The target is a JAB domain-containing protein from an unclassified Coprococcus.

Target sequence: MRRKDISSKDSPGVCISGCVYHDIMKTIGSVSPEMGGILGVRGNIIEKFFFDGQHSSYEKKESVYIPDISKLNSVLQSWYEEGITFAGVIHSHPLDMRKLSAADVVYANRIMKENGLKYVHFPLVFPDDGTIIWYEVSSGGAVNELTYEVKKDF

Starting minibinder sequence: QFLTEPPRSPLEAGLEALEYAVEDGGDDTLEALAADYSLSDAESLYEEAETPERREAVERVIELRRR

Predicted structure:
Amino acid sequence: MRRKDISSKDSPGVCISGCVYHDIMKTIGSVSPEMGGILGVRGNIIEKFFFDGQHSSYEKKESVYIPDISKLNSVLQSWYEEGITFAGVIHSHPLDMRKLSAADVVYANRIMKENGLKYVHFPLVFPDDGTIIWYEVSSGGAVNELTYEVKKDF
Amino acid sequence: QFLTEPPRSPLEAGLEALEYAVEDGGDDTLEALAADYSLSDAESLYEEAETPERREAVERVIELRRR
């Protein structure tokens, strides 16, 4: 069975606050890959985004977003206190790298295992054309592409 | 909930991805990952697989590539 034909698992898609969408595009979407951050959800809407602002710091020249774990975990704790739960990791790729890398999927799996999650959002932003592919990684490393809707905020 | 460290190298990520596919991902996921390895690449991976779980995963890839 092809994964694209089972919509009830992947539907109705993702809802994103308009303010969050704008902030993503103004930060991650406006700088060279790879940059990233984290997403927070309240109810069924992605209502929080925190821009990490880090580039890779490795001597090796690899295009990999390296999160500032200590800082991001402080943000997640603060979000938890506000009733916002962790939704996933978002980062950017060049246009010719349209898929999550093996390292991205492994990281998603580590996050899911450490937190007892069955899935995690892992969207890719493409600054060069201002688009997002909204990936979801599920247990065992299965990757699905979700549709998303931007909600108009005040 | 909190974040942990990402994998540090392509080799580590590759071996870990195969291990996860065997544990949780099912045959379709393993077959998709295995398609990126020649038989020679998979045999080289076996030399780098230092745990029984990783060796089992690479053995499954070798078996798939021999069919």
């Amino acid at each position: 069975m092809r994964r694209k034909d089972i919509s009830s698992k992947d539907s109705p898609g993702v809802c994103i606050s308009g303010c969050v969408y704008h902030d993503i595009m103004k930060t991650i979407g406006s700088v060279s890959p790879e940059m990233g951050g984290i997403l927070g959800v309240r109810g069924n809407i992605i209502e929080k985004f925190f821009f990490d602002g880090q580039h890779s710091s490795y001597e090796k020249k690899e295009s990999v977003y390296i999160p500032d774990i200590s800082k991001l975990n402080s943000v997640l704790q603060s979000w938890y206190e506000e009733g916002i739960t962790f939704a996933g990791v978002i980062h950017s790729h060049p246009l010719d790298m349209r898929k999550l890398s093996a390292a991205d999927v492994v990281y998603a799996n580590r996050i899911m295992k450490e937190n007892g999650l069955k899935y995690v959002h892992f969207p890719l932003v493409f600054p060069d054309d201002g688009t997002i592919i909204w990936y979801e990684v599920s247990s065992g490393g299965a990757v699905n592409e979700l549709t998303y809707e931007v909600k108009k905020d005040f | 909930q909190f974040l942990t460290e990402p994998p540090r190298s392509p080799l580590e990520a590759g071996l870990e991805a195969l291990e996860y596919a065997v544990e949780d991902g099912g045959d379709d996921t393993l077959e998709a990952l295995a398609a990126d390895y020649s038989l020679s690449d998979a045999e080289s991976l076996y030399e780098e697989a230092e745990t029984p779980e990783r060796r089992e995963a690479v053995e499954r890839v070798i078996e798939l590539r021999r069919r």

All structures and binding effects described here are predicted by computation, and none is a laboratory measurement.

The first mutant carries Arg8→Trp, which the calculations indicate disfavors complex formation. Arg8 lies in the binder's N-terminal loop and has no steady contact with the target, yet with tryptophan there the binder cannot be placed reliably. No lost contact explains this, though a bulky ring may disturb the shape of the loop. The starting design remains the incumbent.

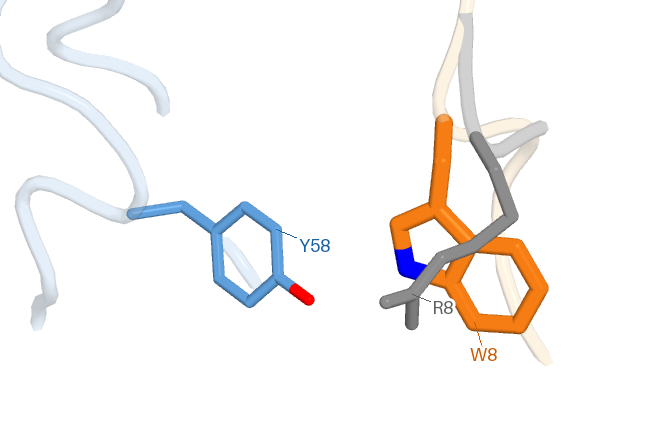
Arg8→Trp is shown with target Tyr58, with the old side chain in gray, the new one in orange and target residues in blue. Only one of the repeated predictions is pictured each time, with dashes for its possible hydrogen bonds; only those that persist from model to model count as bonds in the text.

Carrying Tyr20→Lys, the binder is predicted to bind about as well as the incumbent. Tyr20, on the binder's first helix, rests against target Val106 and Asn109, whereas lysine only grazes Asn109. The ring's packing therefore seems dispensable when a long, polar side chain takes its place. Tyrosine stays.

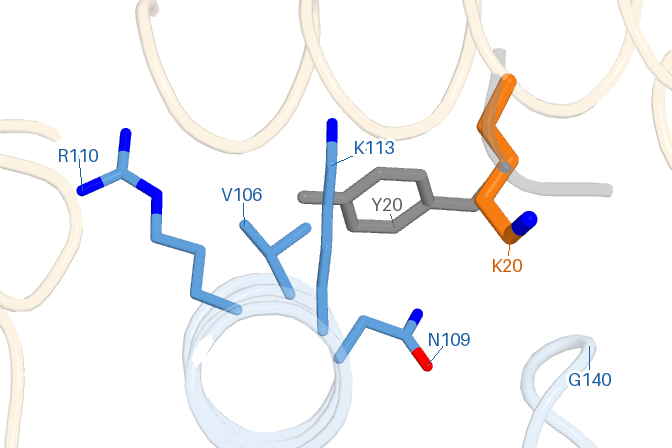
Tyr20→Lys is shown with target Val106, Asn109, Arg110, Lys113 and Gly140.

The Pro7→Asp substitution greatly reduces predicted affinity. This loop proline nestles against target Ala103, Val106, Tyr107 and Arg110, and the mutant has no dependable binding arrangement. Proline both restrains the backbone and offers a nonpolar ring. Aspartate probably gives up both advantages while bringing a charge to a largely nonpolar patch.

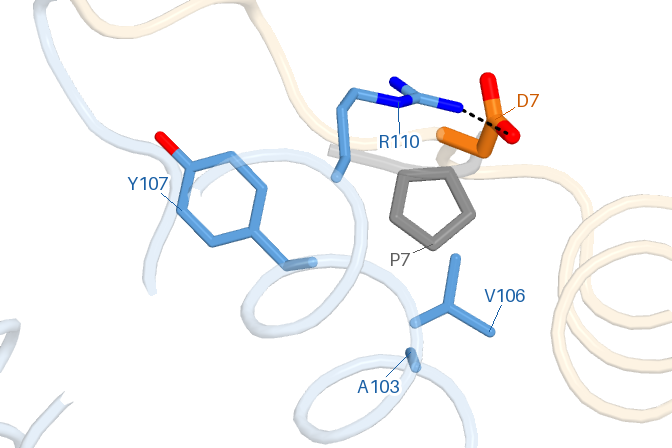
Pro7→Asp is shown with target Ala103, Val106, Tyr107 and Arg110.

Glu5→Leu leaves the binder's modelled hold on the target far looser than the incumbent's. Glu5, in the same loop, forms a backbone hydrogen bond to target Arg110, and with leucine the position of the binder becomes uncertain. Leucine has the same backbone atoms, so that bond does not account for the result. A nonpolar side chain may favor a different loop conformation.

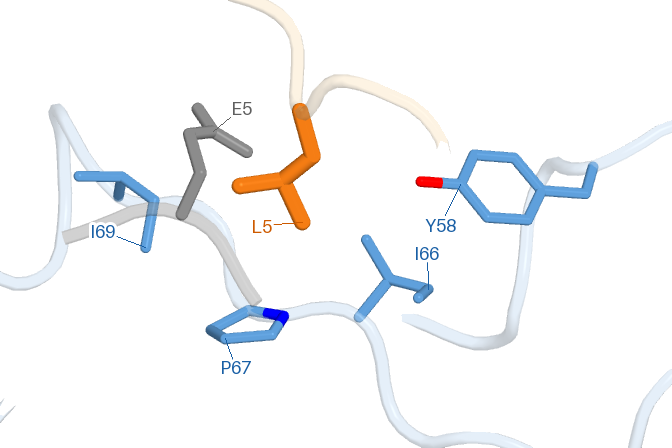
Glu5→Leu, overlaid on the earlier design's pose, is shown with target Tyr58, Ile66, Pro67 and Ile69.

For Arg8→Ala together with Glu16→Asp, the computed result is much weaker binding. Arg8 has no lasting contact to lose, but Glu16, on the first helix, lies against target Val106 and forms a salt bridge with Arg110. Aspartate keeps the charge with a shorter reach and is less favorable in a helix. No reliable complex emerges, and we cannot tell which change is responsible.

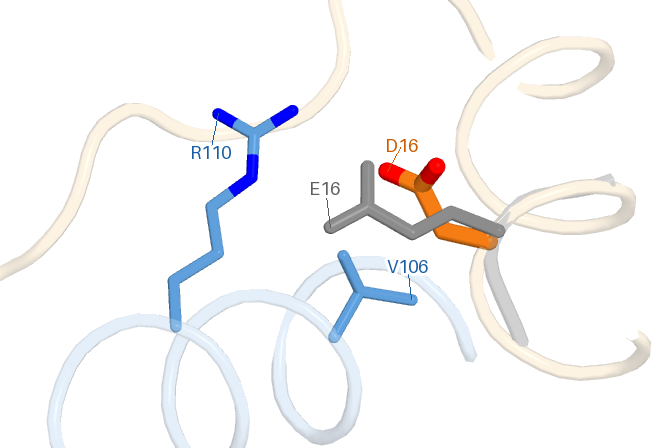
Glu16→Asp, overlaid on the earlier design's pose, is shown with target Val106 and Arg110.

Ala13→Thr probably makes a far better binder. On the first helix, Ala13 touches only target Ala103, while threonine also reaches Ala102 and Val106. A slightly larger, branched side chain appears to fill spare room against these small nonpolar residues of the target's helix. This mutant becomes the incumbent.

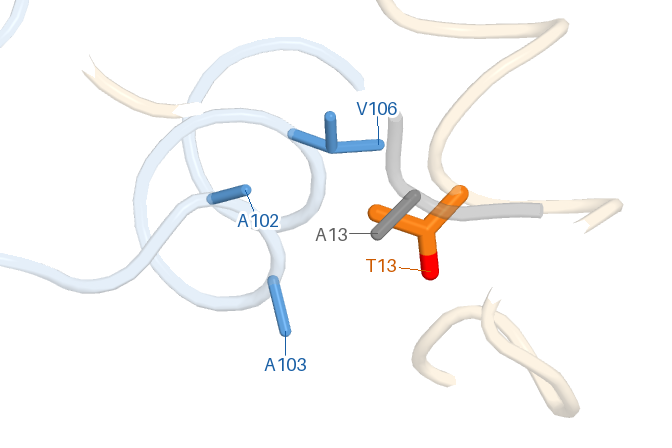
Ala13→Thr is shown with target Ala102, Ala103 and Val106.

The calculations indicate that Tyr20→Phe disfavors complex formation. Without the hydroxyl, the ring keeps its contact with target Asn109 but loses Val106. Elsewhere, binder Gln1 gains contact with target Asn115, and binder Leu3 parts from target Ile69. Since lysine also loses Val106 and is tolerated, the likelier lesson is that this position prefers a side chain with a polar tip. Tyr20 is retained.

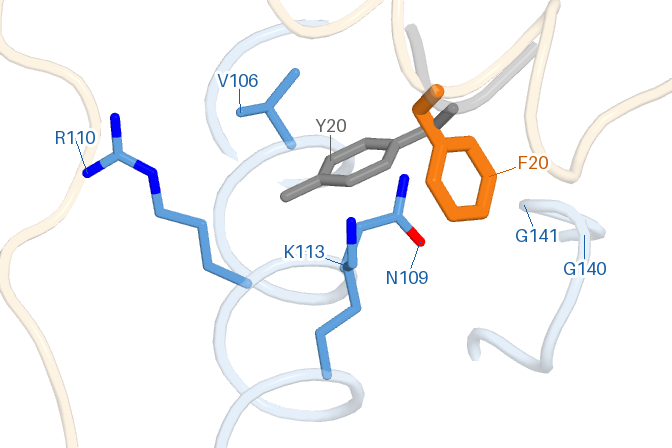
Tyr20→Phe is shown with target Val106, Asn109, Arg110, Lys113, Gly140 and Gly141.

With Ala32→Tyr, the binder is expected to bind better than the incumbent. Ala32, on the binder's second helix, reaches only target Ala102, but tyrosine spreads across Leu100, Ala102, Val105 and Val143. Binder Asp28 also gains contact with target Gly141. Covering this hydrophobic patch with a ring seems to outweigh the loss of contact between binder Leu3 and target Ile69, and between binder Pro7 and target Val106. Tyr32 joins Thr13 in the incumbent.

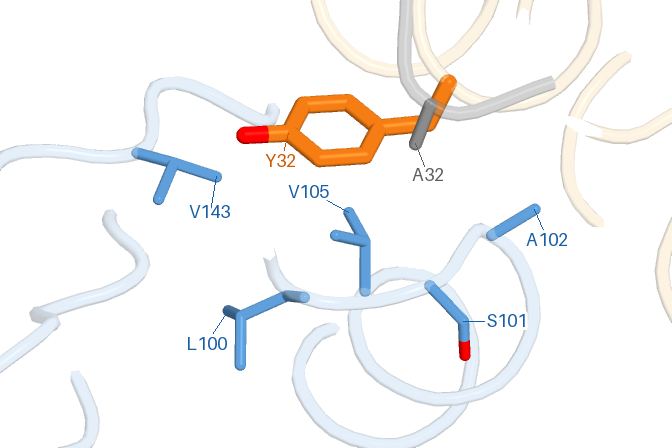
Ala32→Tyr is shown with target Leu100, Ser101, Ala102, Val105 and Val143.

The paired substitutions Pro7→Thr and Tyr20→His sharply reduce predicted affinity. In the incumbent, Pro7 sits against target Tyr107 and Arg110, and Tyr20 against target Asn109 and Lys113. The mutant settles into no convincing position. Losing the proline is a plausible cause, given the result with aspartate, but histidine is never tested alone and may contribute. Neither change is kept.

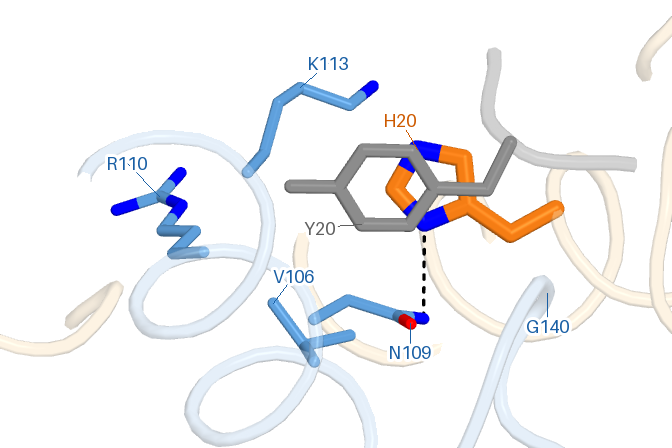
Tyr20→His is shown with target Val106, Asn109, Arg110, Lys113 and Gly140.

Together, Thr4→Ser and Asp28→Asn leave the modelled hold on the target tighter. In the loop, Ser4 preserves the backbone hydrogen bond to target Tyr107 and forms a hydrogen bond with Glu114, which threonine simply leans against. On the second helix, Asn28 keeps aspartate's packing against target Gly141 and Ala142 and adds a hydrogen bond to the backbone of Gly140, plausibly because an amide can donate where a carboxylate cannot. Either change could supply the gain, and both enter the incumbent.

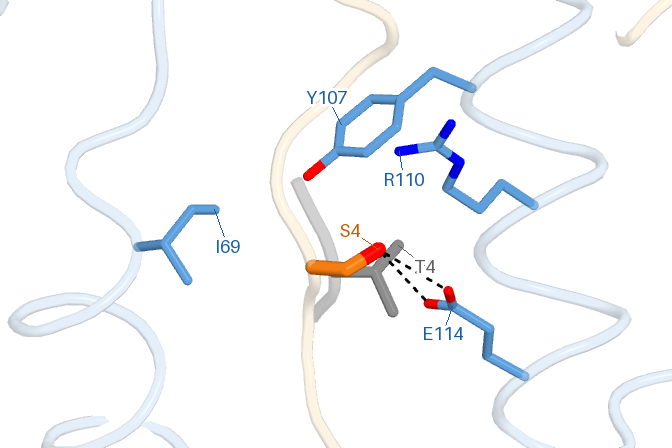
Thr4→Ser is shown with target Ile69, Tyr107, Arg110 and Glu114.

For Asn28→Gly, computed binding is essentially unaltered. Glycine gives up the hydrogen bond to target Gly140 and the packing on Gly141 and Ala142, and now merely brushes the target's glycines. The asparagine's contacts thus seem to be worth little. This does not prove that Ser4 provides the preceding gain, because glycine, like asparagine, lacks the charge of Asp28. Asn28 stays.

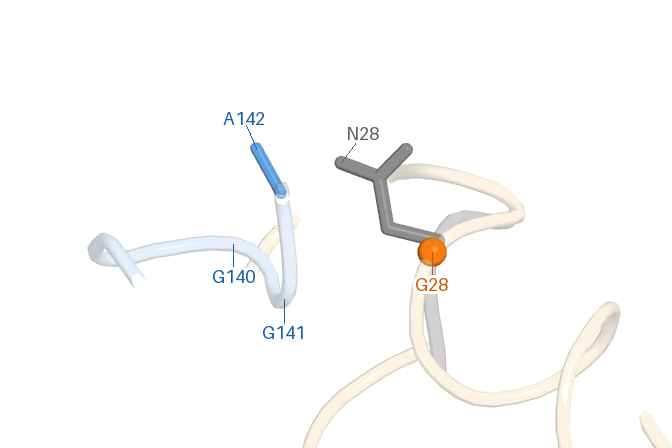
Asn28→Gly is shown with target Gly140, Gly141 and Ala142.

Glu5→Arg is probably a neutral change. In the incumbent, Glu5 touches target Ile69 as well as making its backbone hydrogen bond to Arg110. Arginine keeps the bond and loses the packing. Either charge is tolerated, whereas leucine fares badly in the starting design, so polarity may matter more here than the sign of the charge. The incumbent keeps glutamate.

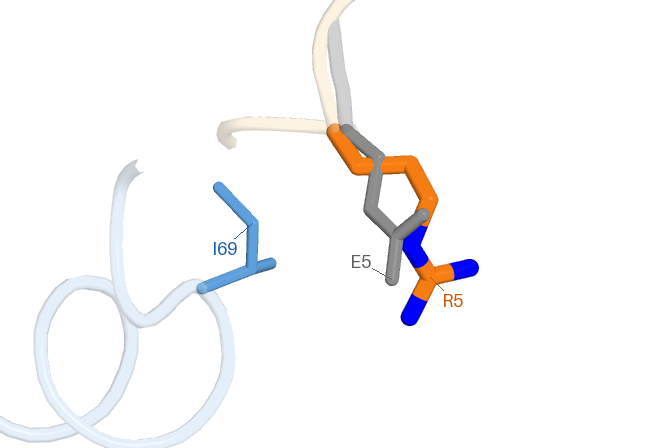
Glu5→Arg is shown with target Ile69.

The calculations indicate that Glu16→Lys is about neutral toward complex formation. Lysine still lies against target Val106, but replaces the salt bridge to Arg110 with a nearby like charge. Binder Glu12 also loses its salt bridge to that arginine, while binder Tyr20 comes to rest against it. Exposed salt bridges often contribute little because water competes for the charges, and the packing of a long side chain may count for more. The change is not adopted.

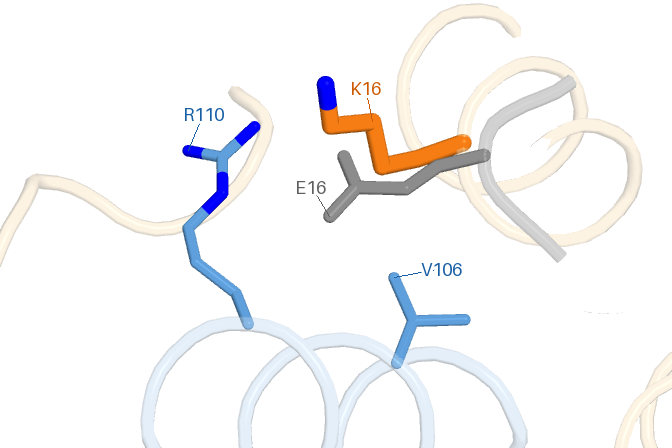
Glu16→Lys is shown with target Val106 and Arg110.

Carrying Leu33→Phe, the binder is predicted to bind worse than the incumbent. Both side chains, on the second helix, hardly reach target Ala102, so the differences lie elsewhere. Binder Pro7 trades target Arg110 for Ala103 and Val106, binder Thr13 trades target Ala103 for Ala102, and binder Tyr20 loses target Lys113. The larger ring may alter how the binder's helices pack and so shift the interface. Leucine stays.

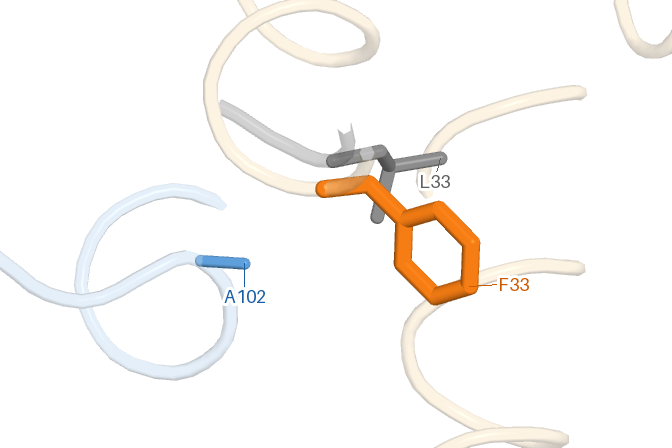
Leu33→Phe is shown with target Ala102.

The Glu23→Gln substitution is roughly neutral with respect to predicted affinity. Glu23, on the first helix, forms a salt bridge with target Lys113, which the uncharged glutamine only skims. Here too, a charge pair seems to add little. The incumbent is unchanged.

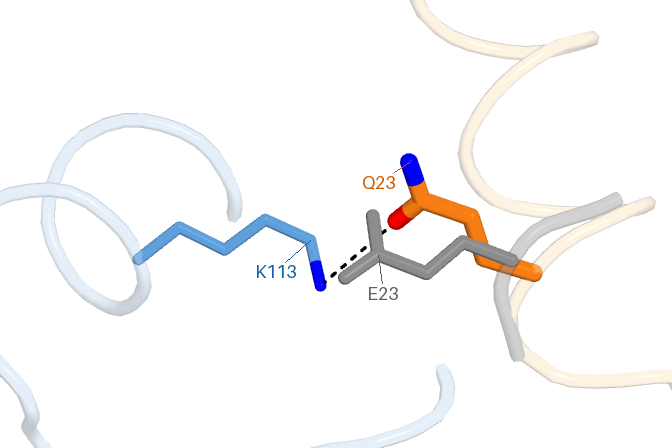
Glu23→Gln is shown with target Lys113.

Ser4→Glu leaves the modelled hold on the target about as it is. The backbone hydrogen bond to target Tyr107 survives, while serine's hydrogen bond to Glu114 gives way to packing that brings like charges close. The contacts do not explain why this carries no clear cost, but they suggest that serine's hydrogen bond is not essential. Ser4 is retained.

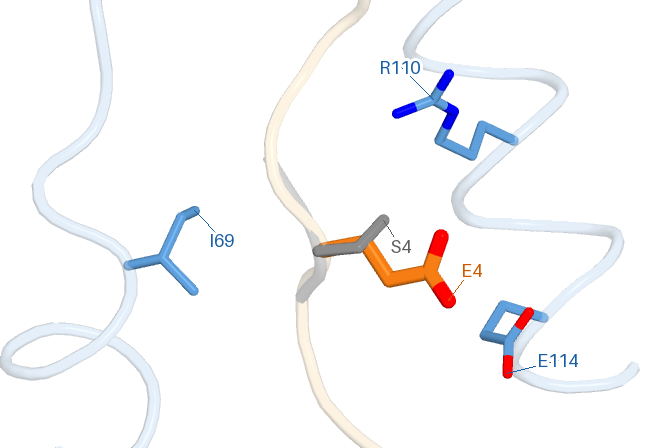
Ser4→Glu is shown with target Ile69, Arg110 and Glu114.

The best design overall carries Thr4→Ser, Ala13→Thr, Asp28→Asn and Ala32→Tyr. It is predicted to bind far better than the starting design, and its interface is modelled with confidence.

Final sequence: QFLSEPPRSPLETGLEALEYAVEDGGDNTLEYLAADYSLSDAESLYEEAETPERREAVERVIELRRR

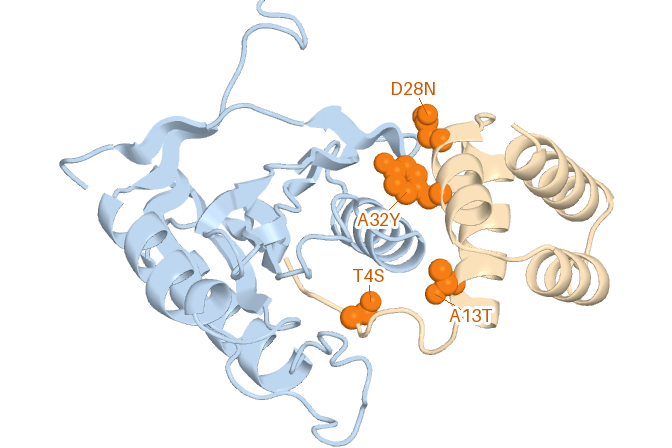
The whole final complex is shown with the target in pale blue, the binder in pale orange and the side chains that differ from the start as orange spheres.

For this target, the predictions favor a binder that lays an extended loop and two helices around the target helix running from Ala102 to Asn115. The loop makes backbone hydrogen bonds to target Asn73, Tyr107, Arg110 and Asn115. Binder Leu3 sits among target Leu72, Leu76, Phe86 and Ile111, and binder Pro6 lies against target Pro67 and Tyr107, although neither position is varied. Binder position 7 is best left as proline, position 5 as a long polar residue, and position 8 as arginine.

On the helices, the clearest predicted gains come from covering nonpolar surface: a small branched threonine at binder position 13 against target Ala103 and Val106, and a tyrosine at position 32 over target Leu100, Ala102, Val105 and Val143. Binder position 20 seems to suit a polar tip, as in tyrosine or lysine, and position 16 a long side chain of either charge. Serine at 4 and asparagine at 28 are favored as a pair, though each can be replaced, and the salt bridges to target Arg110 and Lys113 appear dispensable. The predictions argue against replacing Pro7, against leucine at 5, tryptophan at 8 and phenylalanine at 20 or 33, and against combining alanine at 8 with aspartate at 16.